# Shaping a nanobody against a YdhG-like protein

The target is a YdhG-like domain-containing protein from Actinomycetes: MPAPKVASVEEFFARLDDVQRPHVEALRALSLEAAEGTEIVEALKFNVPAYAAQTMVWTLQVFKNHCSVRFPVAFFVDRRDEAIAAGYDAIEGALKIRWDQEVPEAIVRRLLAERVDDYEAGHTAWSTPGQRTRPKT

The starting nanobody, numbered sequentially along its chain, is: EVQLLESGGGLVQPGGSLRLSCAASGRTLSNNLMAWFRQAPGKERELVSEIFDDGTTYYADSVKGRFTISRDNSKNTLYLQMNSLKPEDTAVYYCNAIVFTDEDLDEYWGQGTLVTVSS

The two are predicted to dock like this:
């Protein structure tokens, strides 16, 4: 079921339930920490909190069974090992945190700092060639 | 469930212009990122331009100032205006959409349209 449309980041967080809120607020705090002193600001994109400068740098997503920190595939695909070793699911573009898991704050803090460096080094595009999906014929 | 169909490719001389279209059909796209990619013979597919649902855009350096991405949400259509075309722009151009869903994201590709820039 699609998430309800929200008008602002404030409304997004106001709609979180008691299980979701402590997880997603922790991710928000880490996101704001990583963005401090940079051109990155919190905004609403795709009906979710996004951290963006000229373009989008990362987003936070909420799903039925988990939340995610989402990155460009080009950045994250080769940076999944630490999270996987710590017991978290990590797909090519997202770190997933189930509601029954603690937020891996040290891992997330490091990933966000690395993504800021990656973005500032000029990797500002979000889209990458899809290695896992192909055009339908 | 979503199909993307490119059109508008063709043969053009250097310095010419073309306008590519990508019509989306199936369910209405919302909360999406759309992009144009291109693939020249023997090369990897590369990002040309992308446009976010809020209208924010990105252009590869090789096309900046010459190409303009746009979208018409009422027609569910993405456009690429290509001006001052060069032989190195010769490629198959692909439309791409990433749709954020409540489970993950879905990615869709068109079949491509050929642009040939030749003197």
């Amino acid at each position: 079921m699609p998430a309800p449309k929200v008008a602002s980041v404030e409304e997004f967080f106001a709609r979180l339930d008691d299980v979701q809120r402590p997880h997603v607020e922790a991710l928000r705090a880490l996101s704001l920490e990583a963005a401090e002193g940079t051109e990155i600001v919190e905004a609403l994109k795709f009906n979710v909190p996004a951290y963006a400068a000229q373009t989008m740098v990362w987003t936070l997503q909420v799903f039925k069974n988990h939340c995610s920190v989402r990155f460009p595939v080009a950045f994250f695909v080769d940076r999944r090992d630490e999270a996987i070793a710590a017991g978290y699911d990590a797909i090519e573009g997202a770190l997933k945190i189930r509601w029954d898991q603690e937020v891996p704050e040290a891992i997330v803090r490091r990933l966000l700092a690395e993504r800021v460096d990656d973005y500032e080094a000029g990797h500002t595009a979000w889209s990458t060639p899809g290695q896992r999906t192909r055009p339908k014929t | 469930e979503v199909q993307l169909l490119e059109s508008g490719g063709g043969l053009v001389q250097p310095g010419g212009s073309l306008r590519l279209s990508c019509a989306a059909s199936g369910r209405t796209l919302s909360n999406n990122l759309m992009a144009w990619f291109r693939q020249a013979p023997g090369k990897e597919r590369e990002l040309v331009s992308e446009i976010f649902d809020d209208g924010t855009t990105y252009y590869a350096d090789s096309v900046k100032g010459r190409f303009t991405i746009s979208r018409d949400n009422s027609k569910n259509t993405l456009y690429l205006q290509m001006n001052s075309l060069k032989p190195e722009d010769t490629a198959v151009y692909y439309c791409n959409a990433i749709v954020f869903t409540d489970e993950d994201l879905d990615e869709y590709w068109g079949q491509g349209t050929l642009v040939t820039v030749s003197s």

All structures and binding outcomes here are computed predictions, and none rests on an experiment.

## CDR2 and CDR3 around target Lys45 and Phe46

For the p.Asp54Gly + p.Phe100Pro variant, predicted affinity falls far below that of the starting design, our template. In the template, binder Asp54 forms a salt bridge with target Lys45, and binder Phe100 rests against target Phe46 and Gln61. Glycine removes the charge, while proline removes the aromatic ring and constrains CDR3. The variant has no reliable docking position, and either substitution could be responsible.

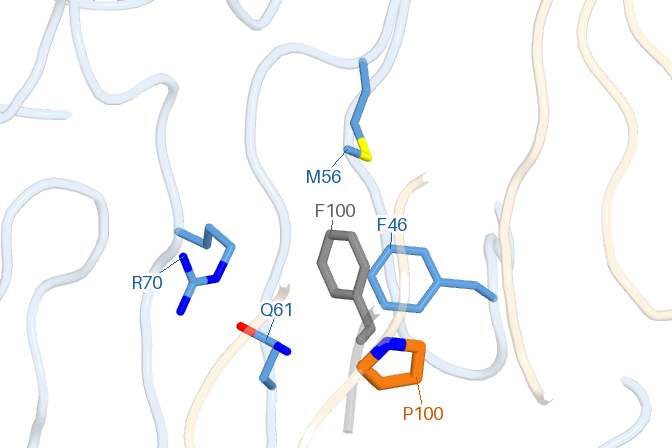
The site of p.Phe100Pro, with the old side chain in gray, the new in orange, and target Phe46, Met56, Gln61 and Arg70 in blue. The close-ups each come from a single predicted structure, whose polar contacts are dashed; some don't hold up in repeat predictions, and the text doesn't count them.

Relative to the template, p.Phe52Leu + p.Phe100Leu is likely detrimental to binding. Binder Phe52 lies against target Phe46, Thr55 and Met56, whereas its replacement only grazes target Lys45 and Met56. The binder shifts, and its Leu100 keeps target Gln61 but trades Phe46 for Phe63. Both positions lose target Phe46, suggesting that hydrophobicity alone cannot replace a broad aromatic face.

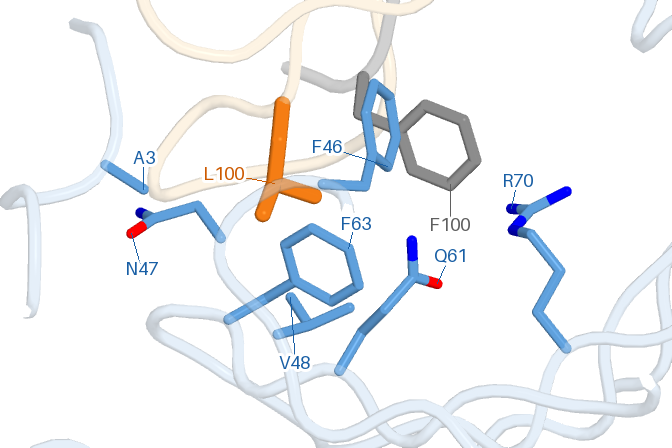
The p.Phe100Leu substitution, shown with target Phe46, Gln61, Phe63 and Arg70.

## Binder Glu50 and the target's Trp126 loop

The model says p.Glu50Phe + p.Leu105Ile greatly weakens the interface. Binder Glu50 hydrogen-bonds to the backbone of target Trp126 and Ser127 and to the Ser127 side chain, which phenylalanine cannot do. Binder Leu105, which leans on target Arg70, changes more conservatively. Losing the glutamate is thus the likelier cause, although no trustworthy complex emerges to show it.

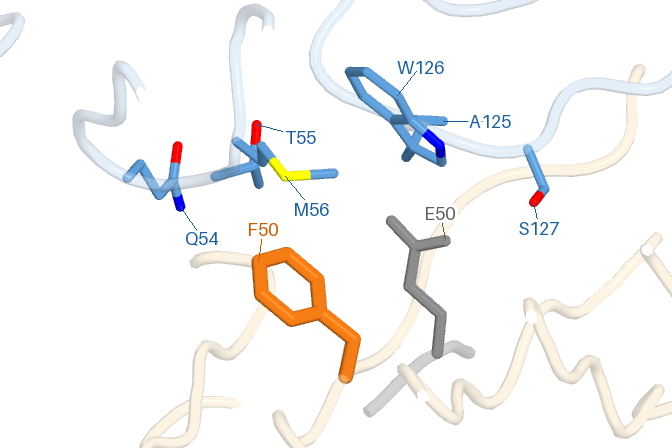
The p.Glu50Phe substitution beside target Met56, Ala125, Trp126 and Ser127.

If p.Glu50Ser + p.Thr56His is introduced, binding is expected to weaken. The binder moves, and its Ser50 bonds to the backbone of target Gln54 instead of the Trp126 loop. Binder Leu33, Phe37 and Tyr58 lose target Trp126, Ser127 and Ala125, respectively. Binder position 56 stays peripheral with either side chain. Plausibly, serine is too short to hold the loop as glutamate does.

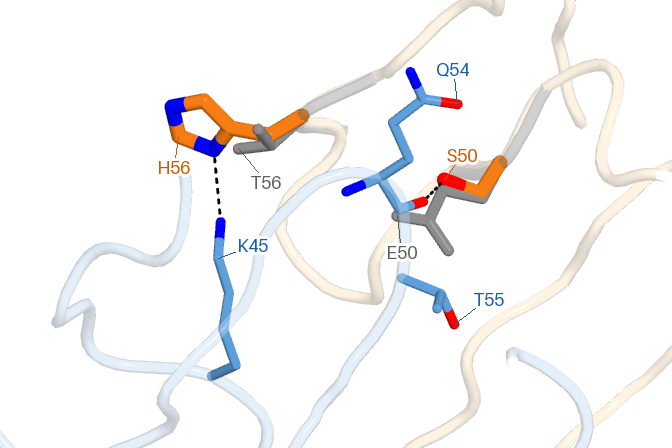
The p.Glu50Ser + p.Thr56His pair near target Lys45, Gln54 and Thr55, with the old binder superimposed on the new pose.

## Hydrophobic contacts and their flanking salt bridges

Carrying p.Leu33Gly + p.Asp54Phe, the binder is predicted to attach far less firmly. Binder Leu33 spans target Phe46 and Trp126, and glycine offers no side chain to fill that space. Phenylalanine, meanwhile, cannot keep the salt bridge to target Lys45. The variant cannot be placed with confidence, and the two losses cannot be separated.

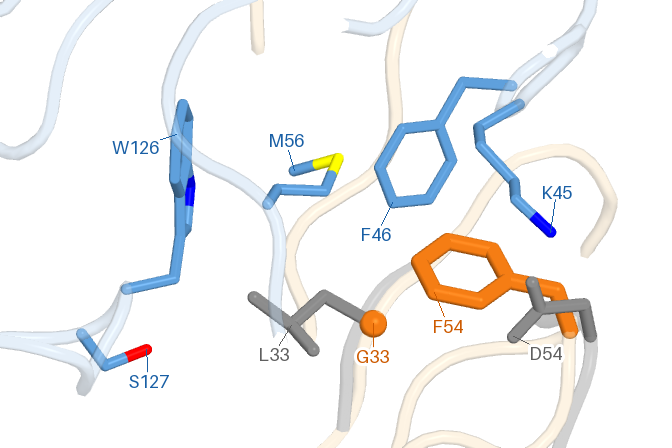
The p.Leu33Gly + p.Asp54Phe pair with target Lys45, Phe46 and Trp126.

The pair p.Asp54Gly + p.Leu105Phe leaves the nanobody a much weaker predicted binder. The charge facing target Lys45 disappears again, and a bulkier ring replaces the leucine against target Arg70. No dependable binding mode is found. The recurring loss of binder Asp54 makes it a suspect, though it has not been changed alone.

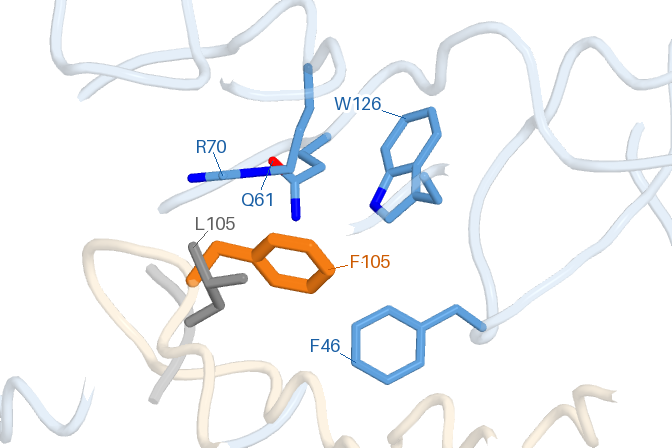
The p.Leu105Phe substitution among target Phe46, Gln61, Arg70 and Trp126.

For the p.Leu33Phe + p.Phe100Glu + p.Thr101Ile + p.Asp104Lys variant, computed affinity declines steeply. Binder Asp104 pairs with target Arg70, so lysine there would bring like charges together. Binder Glu100 puts a carboxylate where a ring meets target Phe46, and binder Phe33 may crowd the same residue. Binder Thr101 has only a glancing contact with target Phe63 to lose. Without a credible complex, these explanations remain inferences.

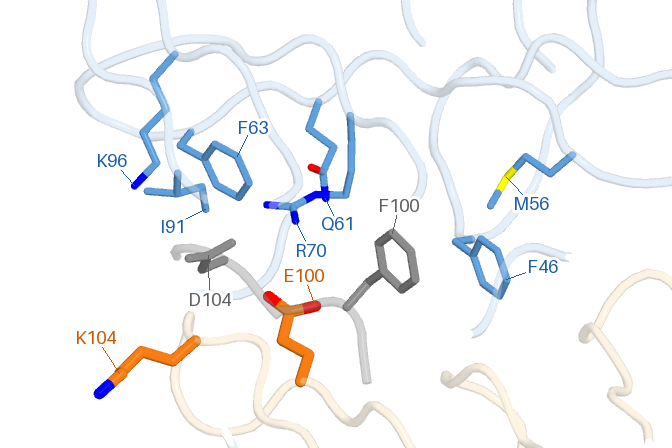
The p.Phe100Glu + p.Asp104Lys substitutions, overlaid on the template's pose, near target Phe46, Gln61, Arg70 and Lys96.

## The edges of CDR2 and CDR3

The combination p.Thr56Ile + p.Tyr58Asn is likely neutral for binding, and the template is retained. Binder position 56 skims target Lys45 and Gln54 either way, while binder position 58 exchanges target Ala125 for Thr55. Farther off, the backbone of binder Leu105 gains a hydrogen bond to target Thr133, and binder Asp106 a salt bridge to target Arg134. Added contacts evidently need not bring a net gain.

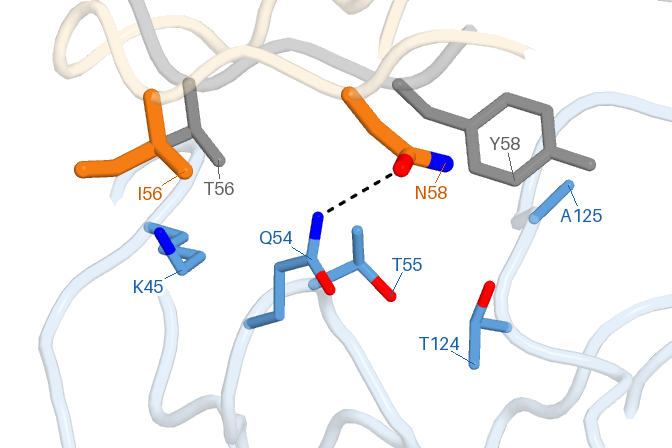
The p.Thr56Ile + p.Tyr58Asn pair alongside target Lys45, Gln54, Thr55 and Ala125.

According to the model, p.Asn32Gln + p.Asp54Lys + p.Asp102Asn + p.Leu105Ile weakens the interface. Binder Asn102 keeps target Pro2 and adds hydrogen bonds to the backbone of target Met1 and Ala3. Binder Ile105 still meets target Arg70, and binder position 32 remains marginal. Binder Lys54, however, gives up the salt bridge to target Lys45, a loss that probably outweighs the new bonds.

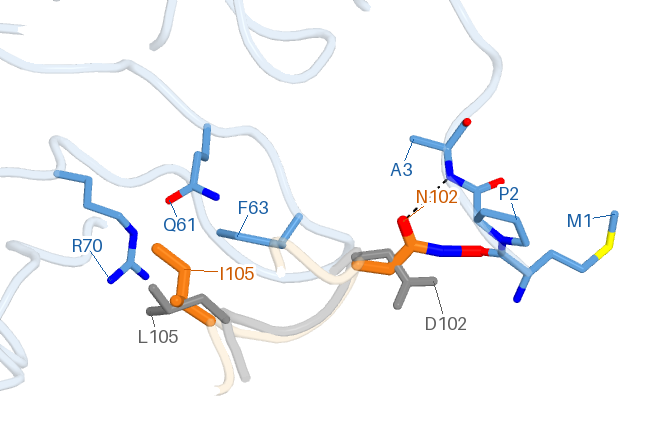
The p.Asp102Asn + p.Leu105Ile substitutions with target Met1, Pro2, Ala3 and Arg70.

If p.Ile98Val + p.Glu107Tyr is introduced, binding is predicted to improve, and this variant becomes the template. Binder Glu107 only brushes target Thr128, but the tyrosine settles against target Arg132; aromatic rings generally suit arginine's flat, charged group. Binder Val98 makes no stable contact, where isoleucine just reaches target Ser127. The binder also shifts, bringing its Phe52 onto target Trp126 and its Asp53 onto target Lys45, so the gain may have several sources.

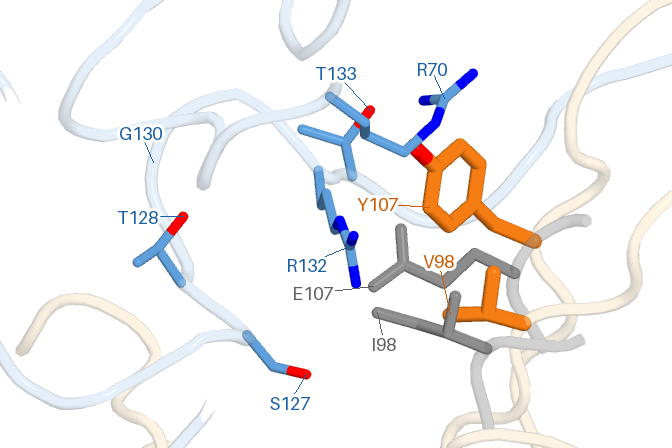
The p.Ile98Val + p.Glu107Tyr pair near target Ser127, Thr128 and Arg132.

## The surface between target Phe46 and Trp126

Carrying p.Phe52Leu + p.Asp53Tyr + p.Tyr58Leu + p.Asp104Asn, the binder is expected to hold far less firmly than the new template. It loses the ring that meets target Phe46, Met56 and Trp126, and the one beside target Thr55, Thr124 and Ala125. Also gone are binder Asp53, which bonds to the target Phe46 backbone, and the charge that pairs binder Asp104 with target Arg70 and Lys96. Its placement becomes uncertain, and no single loss can be blamed.

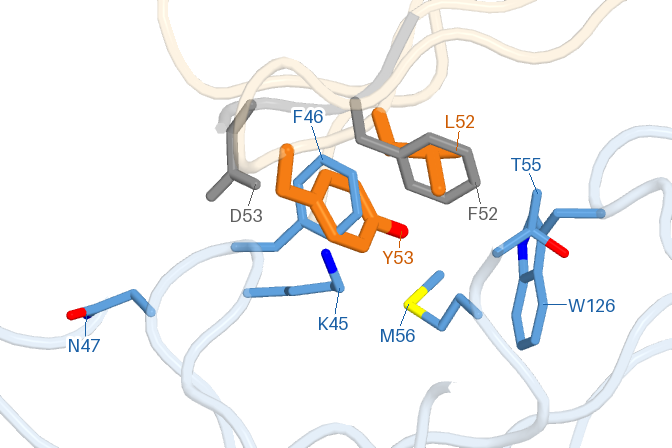
The p.Phe52Leu + p.Asp53Tyr substitutions, overlaid on the template's pose, with target Lys45, Phe46, Met56 and Trp126.

The set p.Leu33Met + p.Ala35Tyr + p.Phe100Tyr + p.Thr101Ser makes for a much weaker binder in the prediction. Binder Ala35 lies just within reach of target Ser127, where tyrosine may not fit. The substitutions at binder positions 33 and 100 both alter side chains resting on target Phe46, whereas binder Thr101 has little contact to lose. Crowding is plausible, but there is no convincing complex to confirm it.

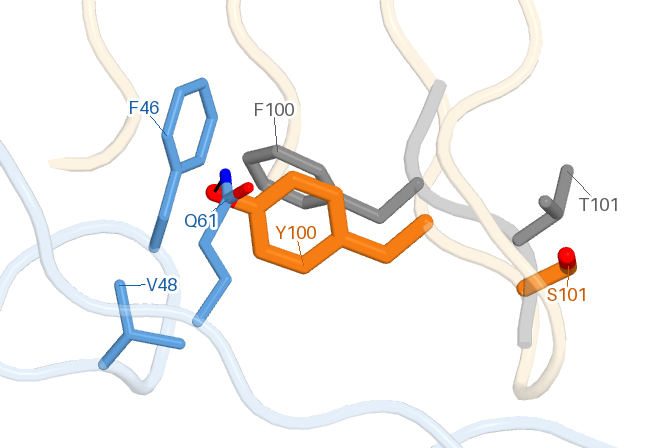
The p.Phe100Tyr + p.Thr101Ser substitutions beside target Phe46, Val48 and Gln61.

## CDR3 from target Arg132 to Arg70, and CDR2 at target Met56

For the p.Glu103Gly + p.Tyr107Glu variant, modelled affinity declines. Binder Gly103 gains a backbone hydrogen bond to target Lys96, which the glutamate scarcely reaches. Restoring binder Glu107, however, reduces the packing against target Arg132 to a light touch. Since binder Val98 is still present, this supports the tyrosine as a source of the earlier gain, although glycine's flexibility may also cost something.

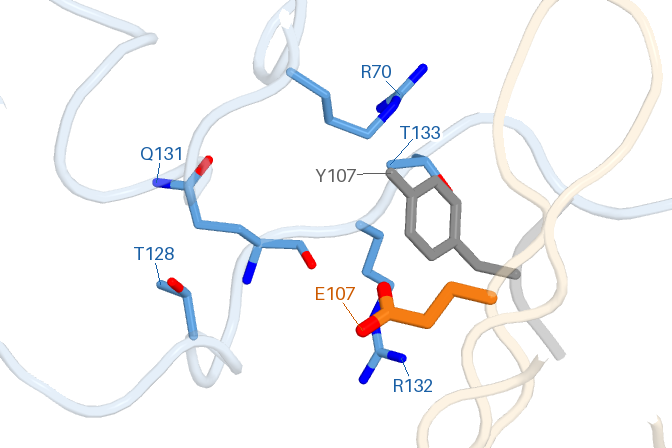
The p.Tyr107Glu substitution near target Gln131, Arg132 and Thr133.

Relative to the template, p.Asn32Ala + p.Glu103Asp is likely beneficial for binding, and both substitutions are carried forward. Where binder Glu103 makes only faint contacts, the shorter aspartate fits against target Phe63 and hydrogen-bonds to target His66. Binder position 32 still only grazes target Phe46. Binder Phe100 gains target Met56 and a backbone hydrogen bond to target Gln61, while the losses include the bridge from binder Asp104 to target Arg70. The contacts point to the aspartate, without excluding a contribution from the alanine.

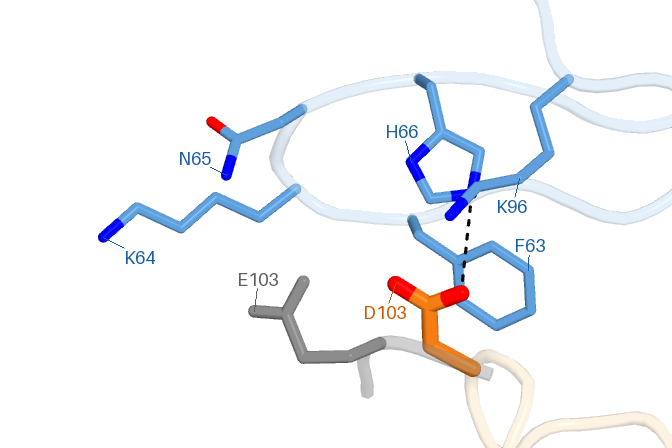
The p.Glu103Asp substitution with target Phe63, His66 and Lys96.

The model says p.Phe52Tyr + p.Thr101Asp + p.Leu105Phe + p.Asp106Thr strengthens the interface, making this variant the template. Binder Tyr52 preserves the ring's contacts with target Lys45, Phe46, Thr55 and Met56, and adds a hydrogen bond to the Met56 backbone. Binder Phe105 lies against target Arg70, Ile91 and Gly93, whereas leucine in the preceding template hardly engages. In exchange, binder position 101 loses target Ala3, and position 106 its salt bridge to target Arg70. Credit cannot be divided, but binder Phe105 is tolerated here, which casts further suspicion on its earlier partner, p.Asp54Gly.

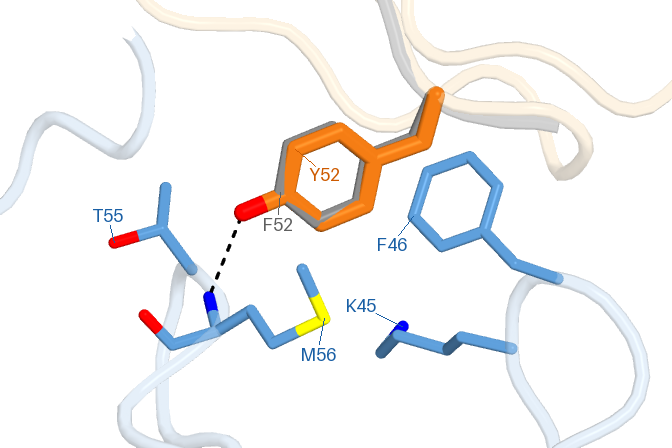
The p.Phe52Tyr substitution among target Lys45, Phe46, Thr55 and Met56.

## The whole interface

The best design carries p.Asn32Ala + p.Phe52Tyr + p.Ile98Val + p.Thr101Asp + p.Glu103Asp + p.Leu105Phe + p.Asp106Thr + p.Glu107Tyr. Its interface is modelled with confidence, and its predicted binding is far better than at the start.

Its sequence is: EVQLLESGGGLVQPGGSLRLSCAASGRTLSNALMAWFRQAPGKERELVSEIYDDGTTYYADSVKGRFTISRDNSKNTLYLQMNSLKPEDTAVYYCNAVVFDDDDFTYYWGQGTLVTVSS

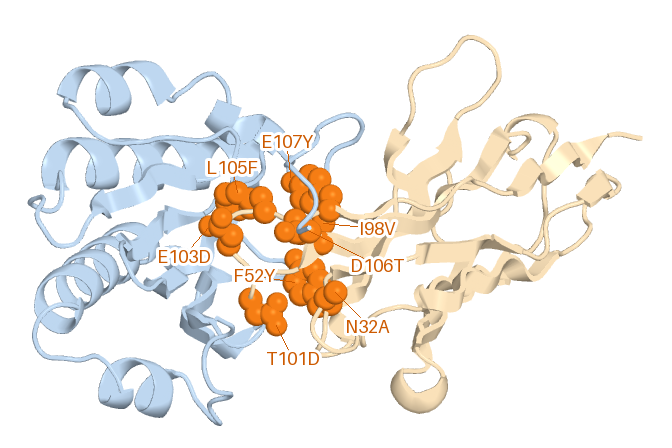
The final complex, with the target in pale blue, the binder in pale orange, and side chains that differ from the start as orange spheres.

The predictions favor a binder that surrounds target Phe46 with Leu33 and aromatic rings at positions 52 and 100, here tyrosine and phenylalanine. They also favor keeping three acidic binder residues: Glu50 for target Trp126 and Ser127, Asp53 for the target Phe46 backbone, and Asp54 for target Lys45. The binder's framework residues Phe37 and Leu47 support the target loop around Ser127.

In CDR3, the favored arrangement sets binder Phe105 and Tyr107 against target Arg70 and Arg132, respectively, and pairs binder Asp104 with target Lys96. Aspartate at binder position 103 accompanies a gain, although its contacts are not prominent in the final complex. Binder positions 56 and 58 appear more forgiving.

With the caution that every substitution comes in combination, the predictions argue against removing those acidic anchors, replacing the central rings with nonaromatic residues, stripping the side chain from binder position 33, or adding bulk at binder positions 33 and 35.